Engineer: The target is a polynucleotide kinase PNKP phosphatase domain-containing protein from Eubacteriales.

Target sequence: MQKFMEKIKQISKENEKIAIFVDMDGTIAVYNVYQDESVSKKMEDEYLKVEPVNYVINVLKQLDKLENIDIYILTLSRTLKITEQKKEWLRKNLPFVKENNWIIITKEINEYSKENRDIVKAEKMKEKCNAYNKLILLDDDHKILKETQKMLGDCGRVFHISSILV

Starting minibinder: KIKKILKAKLGLDIEGKLTEETAITEAKWDFEMLLAFLKSKLNSSINTSDEFREKVYKEIEKAVKKALKNKKDYVEIEIEV

Modelled complex:
Amino acid sequence: MQKFMEKIKQISKENEKIAIFVDMDGTIAVYNVYQDESVSKKMEDEYLKVEPVNYVINVLKQLDKLENIDIYILTLSRTLKITEQKKEWLRKNLPFVKENNWIIITKEINEYSKENRDIVKAEKMKEKCNAYNKLILLDDDHKILKETQKMLGDCGRVFHISSILV
Amino acid sequence: KIKKILKAKLGLDIEGKLTEETAITEAKWDFEMLLAFLKSKLNSSINTSDEFREKVYKEIEKAVKKALKNKKDYVEIEIEV
Repeated sequence: MQKFMEKIKQISKENEKIAIFVDMDGTIAVYNVYQDESVSKKMEDEYLKVEPVNYVINVLKQLDKLENIDIYILTLSRTLKITEQKKEWLRKNLPFVKENNWIIITKEINEYSKENRDIVKAEKMKEKCNAYNKLILLDDDHKILKETQKMLGDCGRVFHISSILV
Repeated sequence: KIKKILKAKLGLDIEGKLTEETAITEAKWDFEMLLAFLKSKLNSSINTSDEFREKVYKEIEKAVKKALKNKKDYVEIEIEV
């Protein structure tokens, strides 16, 4: 199996300018969306206490050093309160990612709905098509990954974040 | 010792990119995220040894292979942390 960094470097050589969009929950932030609803519900109000996934963040730091790669954060947020906490979390844990590159899509202010939840990230990525030759998504959500690959076609590439381990 | 259920969703419909090896790696990610969460949020000393991880990895491999054979899109594994 070709290692993740080798795949990214190959894409980087084949494309003049690349955007990498990175999910937060379950990707760079330790968040238990699968295990225990009582713990998950408690954490809804305490996002600032969520632990970073340092291994992933360190890989992103290395990718940021490549001149033709821009790193974006692309995440869904249920409420404005969580959105503001995610911003503070990013200032603390990913200061190397420009604030202009934070894309936090907030349900409470109708930026997405249950019906378009699985495609809204791809729609946001498409807004960057004129600036980039390749749009890459790192995410842990299989439905979002599937729909994004479908919508972006040859312009897009998706990776489940576990690809970073190889 | 604390017993927890690892529930890992499998991307069985991802075109041309999902192999048995990839599905296993994705489930291992979910396991590592569960361990990191438990270590950070529970005031207890949980087992994070390489021996324990390797044992759970073997259970994950077996469970994922069975799930893929039966065309299921998830696995559930009881682990004792």

All structures and binding effects here are computed, not measured.

The first step is W29Y/D30Y/F37V. Does it improve binding over the starting sequence?

Analyst: Binder W29 hydrogen-bonds to the target's G26 backbone and lies against V56, I161, S162 and L165. D30 grazes target Y34, and F37 meets target V30, N32, V39 and M43. Predicted binding declines, with no reliable pose. Smaller side chains at 29 and 37 may cover these largely nonpolar surfaces less well.

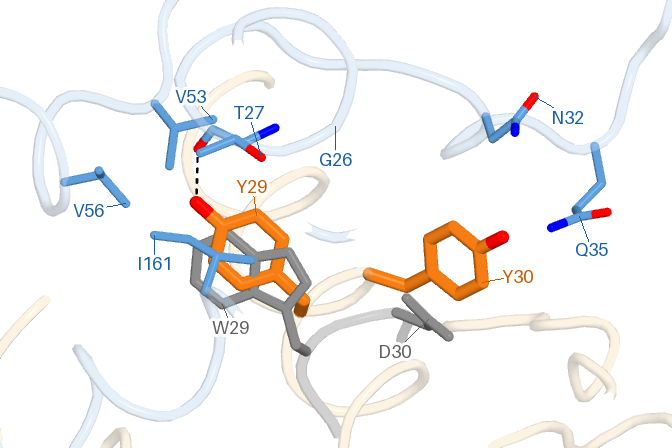
W29Y/D30Y near target G26, Q35, V56 and I161, with old side chains gray, new ones orange and target residues blue. Dashes in these pictures mark polar contacts in a single prediction; a bond that most other predictions lack is treated as absent in the text.

Engineer: Briefly, W29S/A36L/F37N and binding?

Analyst: This replaces the same aromatics, plus A36, which touches target V30. It impairs predicted binding, and placement is uncertain. Small polar residues probably cannot replace the rings' hydrophobic contact.

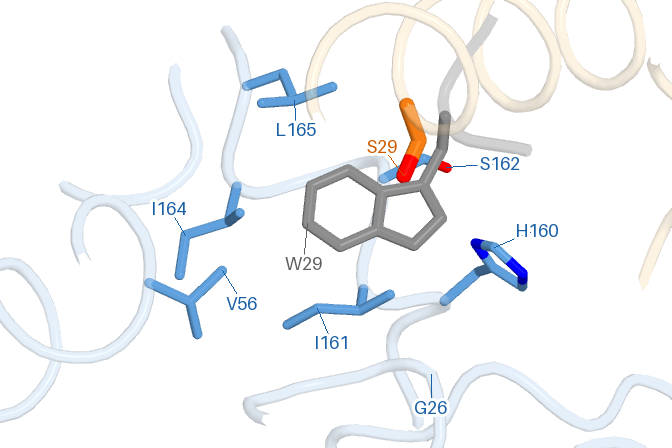
W29S near target G26, V56, I161 and L165.

Engineer: What happens to affinity with K1G/G11Y/F37Y?

Analyst: K1 has no stable contact, G11's backbone hydrogen-bonds to target H142, and F37 covers the patch around target V30. Predicted affinity rises sharply, making this the parent sequence. Y11 rests against target H142, Y37 keeps target V30, N32 and M43, and I14 gains target Q149. Added aromatic surface may help, though no change is isolated.

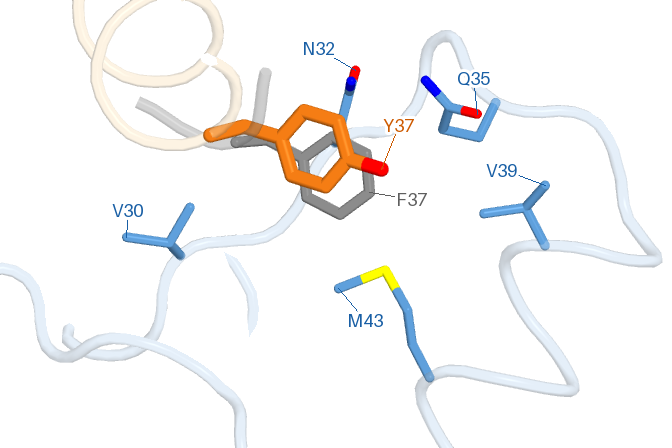
F37Y near target V30, N32, V39 and M43.

Engineer: Tell me whether L6F/E26V/L34T strengthens or compromises binding.

Analyst: L6 and L34 touch target Y34, while E26 lies against target H142 and H160, hydrogen-bonding to H142. Predicted binding is severely compromised. V26 keeps only target H160, and F6 and T34 merely brush the target. Valine's side chain cannot hydrogen-bond, which plausibly contributes.

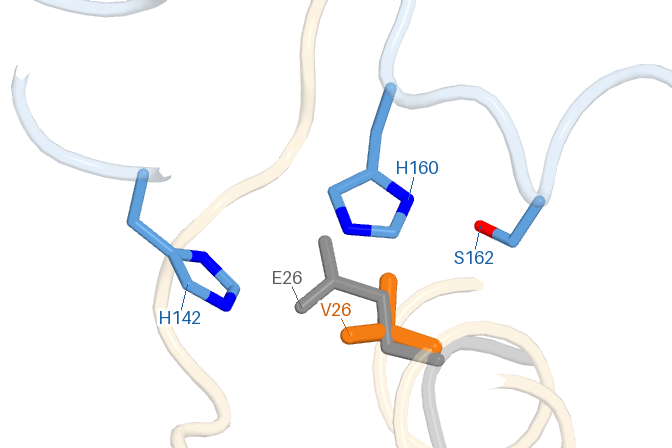
E26V near target H142, H160 and S162.

Engineer: Does K7R/Y11L/W29T improve on the parent sequence?

Analyst: K7's backbone hydrogen-bonds to target Y34, Y11 touches target H142, and W29 occupies the site around target I161. Predicted binding declines steeply, without a dependable pose. Losing tryptophan's bulk and hydrogen bond is a likely cause.

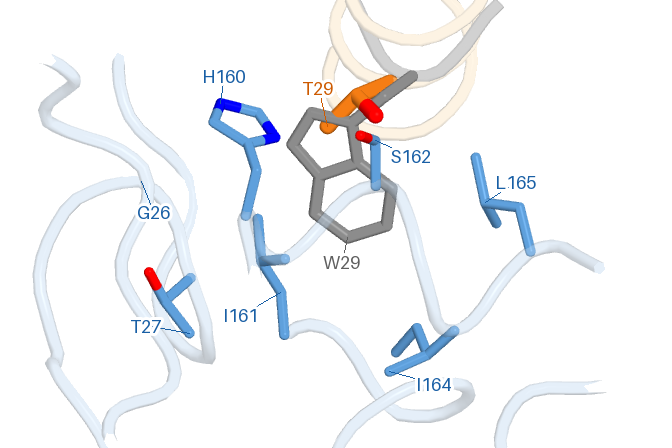
W29T near target G26, I161, S162 and L165.

Engineer: E26A/A36S and binding, in short?

Analyst: E26 engages target H142 and H160, and A36 meets target V30. The pair greatly impairs modelled binding, leaving the pose unresolved. It may both deprive the histidines of a polar partner and put a hydroxyl against nonpolar surface.

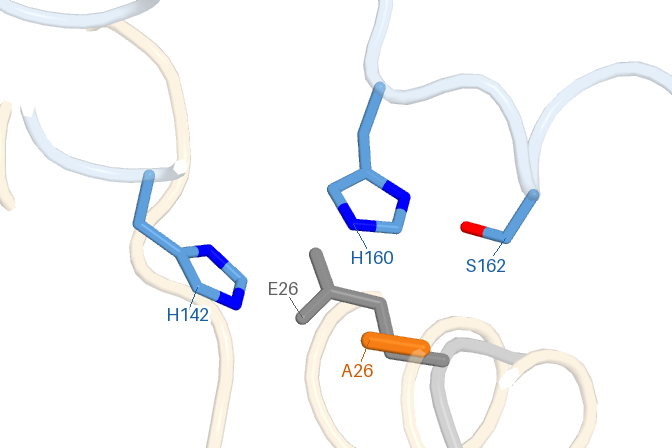
E26A near target H142, H160 and S162.

Engineer: How does affinity respond to I14V/A36I?

Analyst: Loop residue I14 touches target Q149 and V158, and helical A36 touches target V30. Predicted affinity rises, and this becomes the parent sequence. V14 meets target L145 and I36 spans target V30 and V53, although Y37 loses target V30 and N32. Isoleucine's longer hydrophobic reach may help, but either change could be responsible.

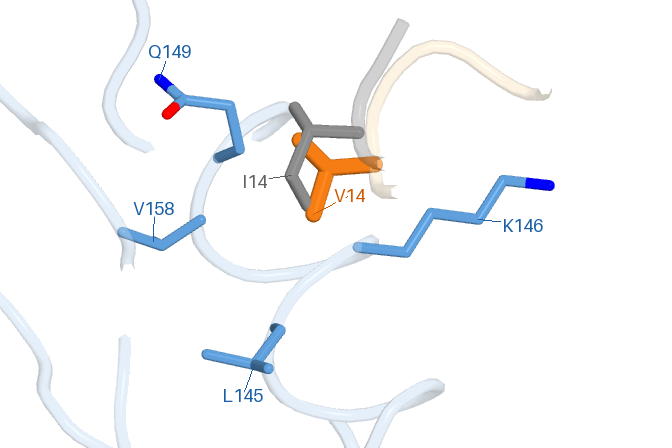
I14V near target L145, K146, Q149 and V158.

Engineer: Tell me whether Y11G/V14I/E15D helps or compromises binding.

Analyst: Y11 touches target H142, V14 touches target L145, and E15 has no lasting partner. Predicted binding is compromised. I14 reaches target H142, L145 and V158, but G11 makes no steady contact, so losing the ring may outweigh that gain.

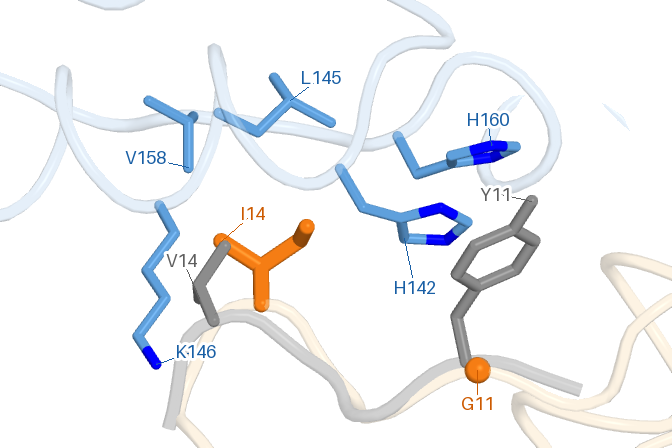
V14I/Y11G near target H142, L145 and V158.

Engineer: Does V14A/E26Y/M33E bind better than the parent sequence?

Analyst: V14 meets target L145, E26 the target histidines, and M33 target V53. Predicted binding declines greatly, with no trustworthy placement. Tyrosine may crowd the histidines, while E33 would bring charge to a nonpolar contact.

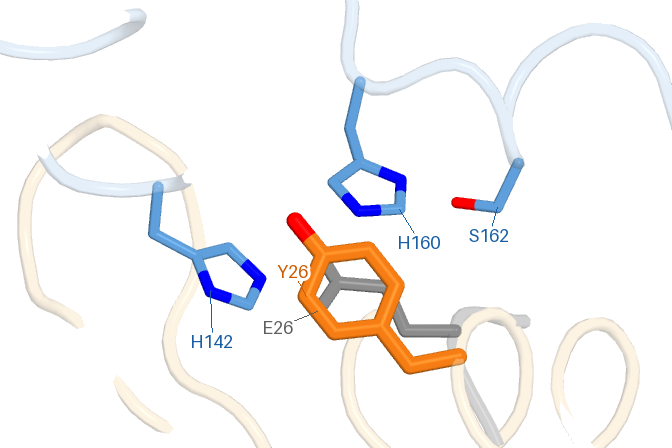
E26Y near target H142, H160 and S162.

Engineer: Briefly, what about L12F/V14A/L34I?

Analyst: L12 grazes target H142, V14 touches target L145, and L34 touches target Y34. The changes strongly impair predicted binding, and the binder shifts. F12 has no stable contact, A14 only brushes target K146, and I34 meets target V33. The loop probably loses its foothold.

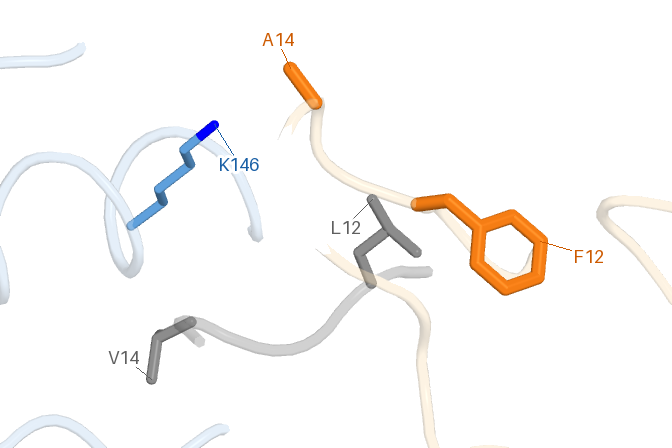
V14A/L12F near target K146, with the old binder overlaid on the new pose.

Engineer: What happens to affinity with L6K/E26Q/D30A?

Analyst: Only E26 has steady partners here, target H142 and H160. Predicted affinity falls sharply. Q26 lacks the hydrogen bond and just skims target H160 and S162, while Y11 and V14 lose target H142 and L145. Glutamine is similar in size but neutral, suggesting that charge matters.

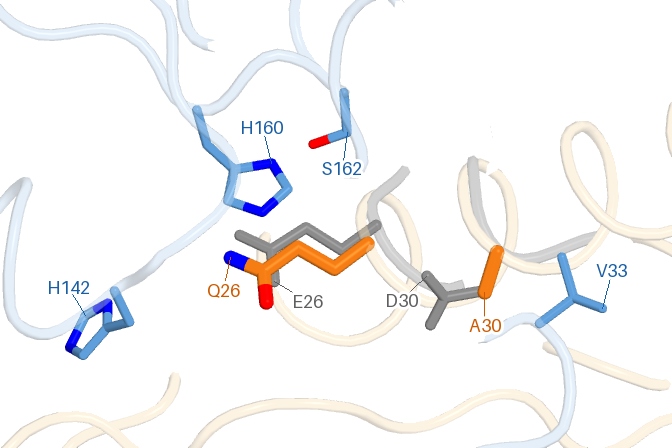
E26Q/D30A near target V33, H142 and H160.

Engineer: Does D30K/S40A strengthen or compromise binding?

Analyst: D30 has no regular partner, and S40 rests against target E51. Predicted binding is compromised. K30 grazes target Q35 and A40 retains target E51, so the contacts don't explain the decline.

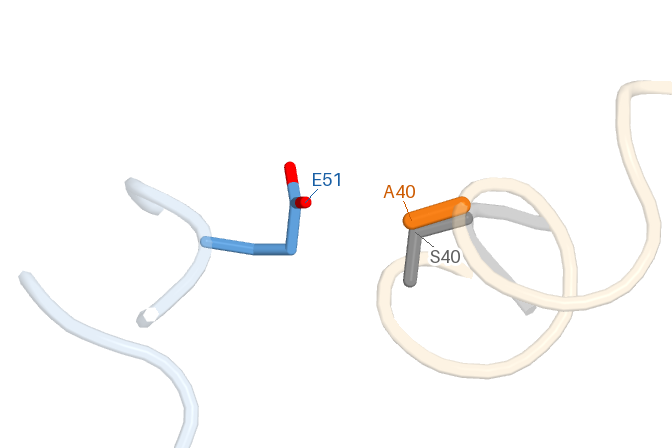
S40A beside target E51.

Engineer: Is binding improved with Y11T/E32Y/I36S?

Analyst: Y11 touches target H142, E32 skims target L165, and I36 spans target V30 and V53. Predicted binding declines steeply. T11 hydrogen-bonds to target H142 and Y32 reaches target V53, but S36 keeps only target V30. The new contacts apparently cannot offset the lost bulk at 11 and 36.

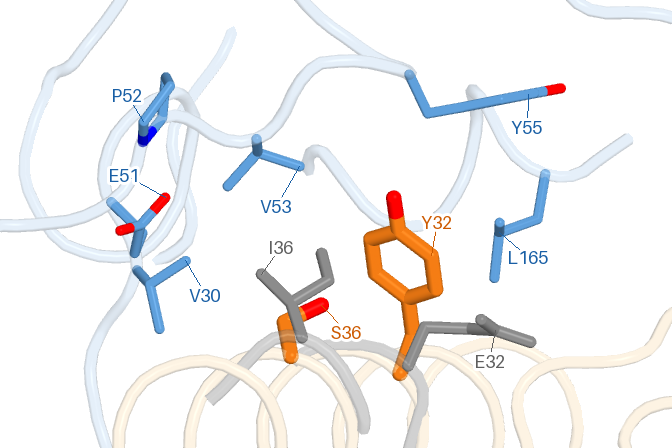
I36S/E32Y near target V30, V53 and L165.

Engineer: In brief, E21D/E26Q/E32K and binding?

Analyst: E21 touches target M1, E26 engages the target histidines, and E32 grazes target L165. This greatly impairs predicted binding. D21 and K32 make only glancing contact, and V14 loses target L145. Q26 still hydrogen-bonds to target H142 but no longer nestles against it, so that bond alone seems insufficient.

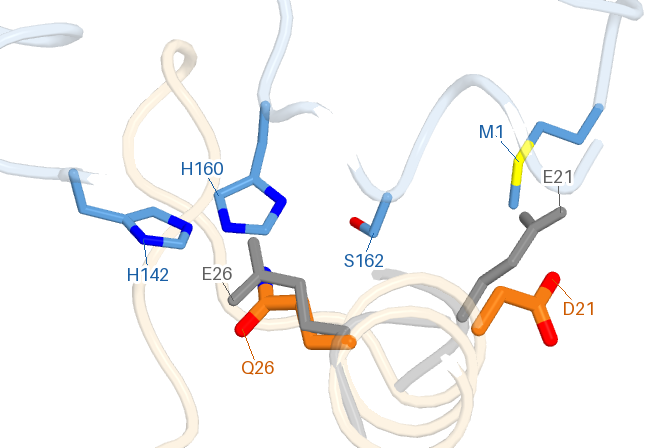
E26Q/E21D near target M1, H142 and H160.

Engineer: What does K7Y/L12E/L34M do to affinity?

Analyst: K7 grazes target V33, L12 grazes target H142, and L34 lies against target Y34. Predicted affinity rises, giving a new parent sequence. Y7 has no stable contact, E12 and M34 only brush target H142 and V33 respectively, and V14 gains target K146. These contacts don't clearly explain the improvement.

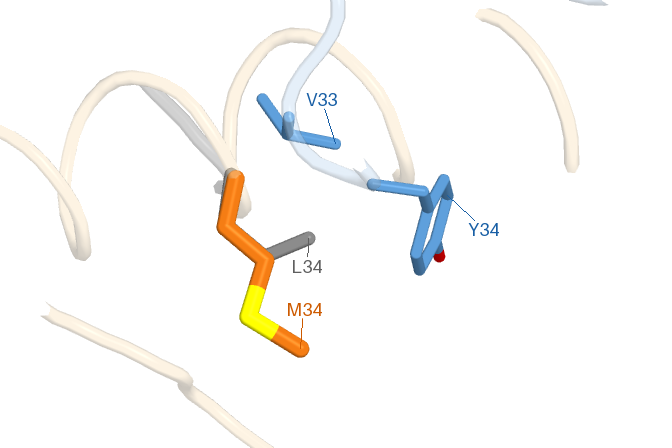
L34M near target V33 and Y34.

Engineer: Which design is best overall?

Analyst: The one carrying K1G/K7Y/G11Y/L12E/I14V/L34M/A36I/F37Y. It has a confidently modelled interface and is predicted to bind far better than the start.

Final sequence: GIKKILYAKLYEDVEGKLTEETAITEAKWDFEMMLIYLKSKLNSSINTSDEFREKVYKEIEKAVKKALKNKKDYVEIEIEV

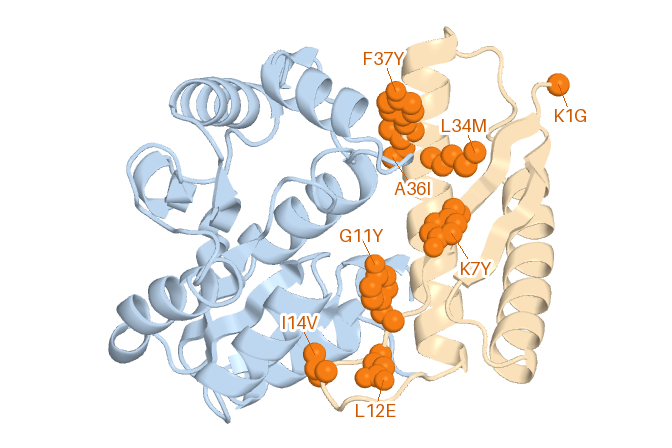
The final complex, with the target pale blue, the binder pale orange and side chains that differ from the start as orange spheres.

Engineer: What does this target want from a binder?

Analyst: The predictions favor a helix presenting tryptophan at 29, hydrogen-bonding to the target's G26 backbone while covering V56, I161 and L165, and glutamate at 26 against target H142 and H160. Along that helix, they favor nonpolar M33 and I36 against target V53, and aromatic Y37 against target V30, V33 and Y34. Polar E21, T25, D30 and S40 meet target M1, S162, Y31 and E51, respectively. In the binder's loop, they favor tyrosine at 11 beside target H142 and valine at 14 against target L145 and K146.

They argue against replacing W29 or E26, even conservatively, against serine at 36 or alanine at 14, and against removing the ring at 11 or 37. Because every step combines changes, these individual preferences remain inferences.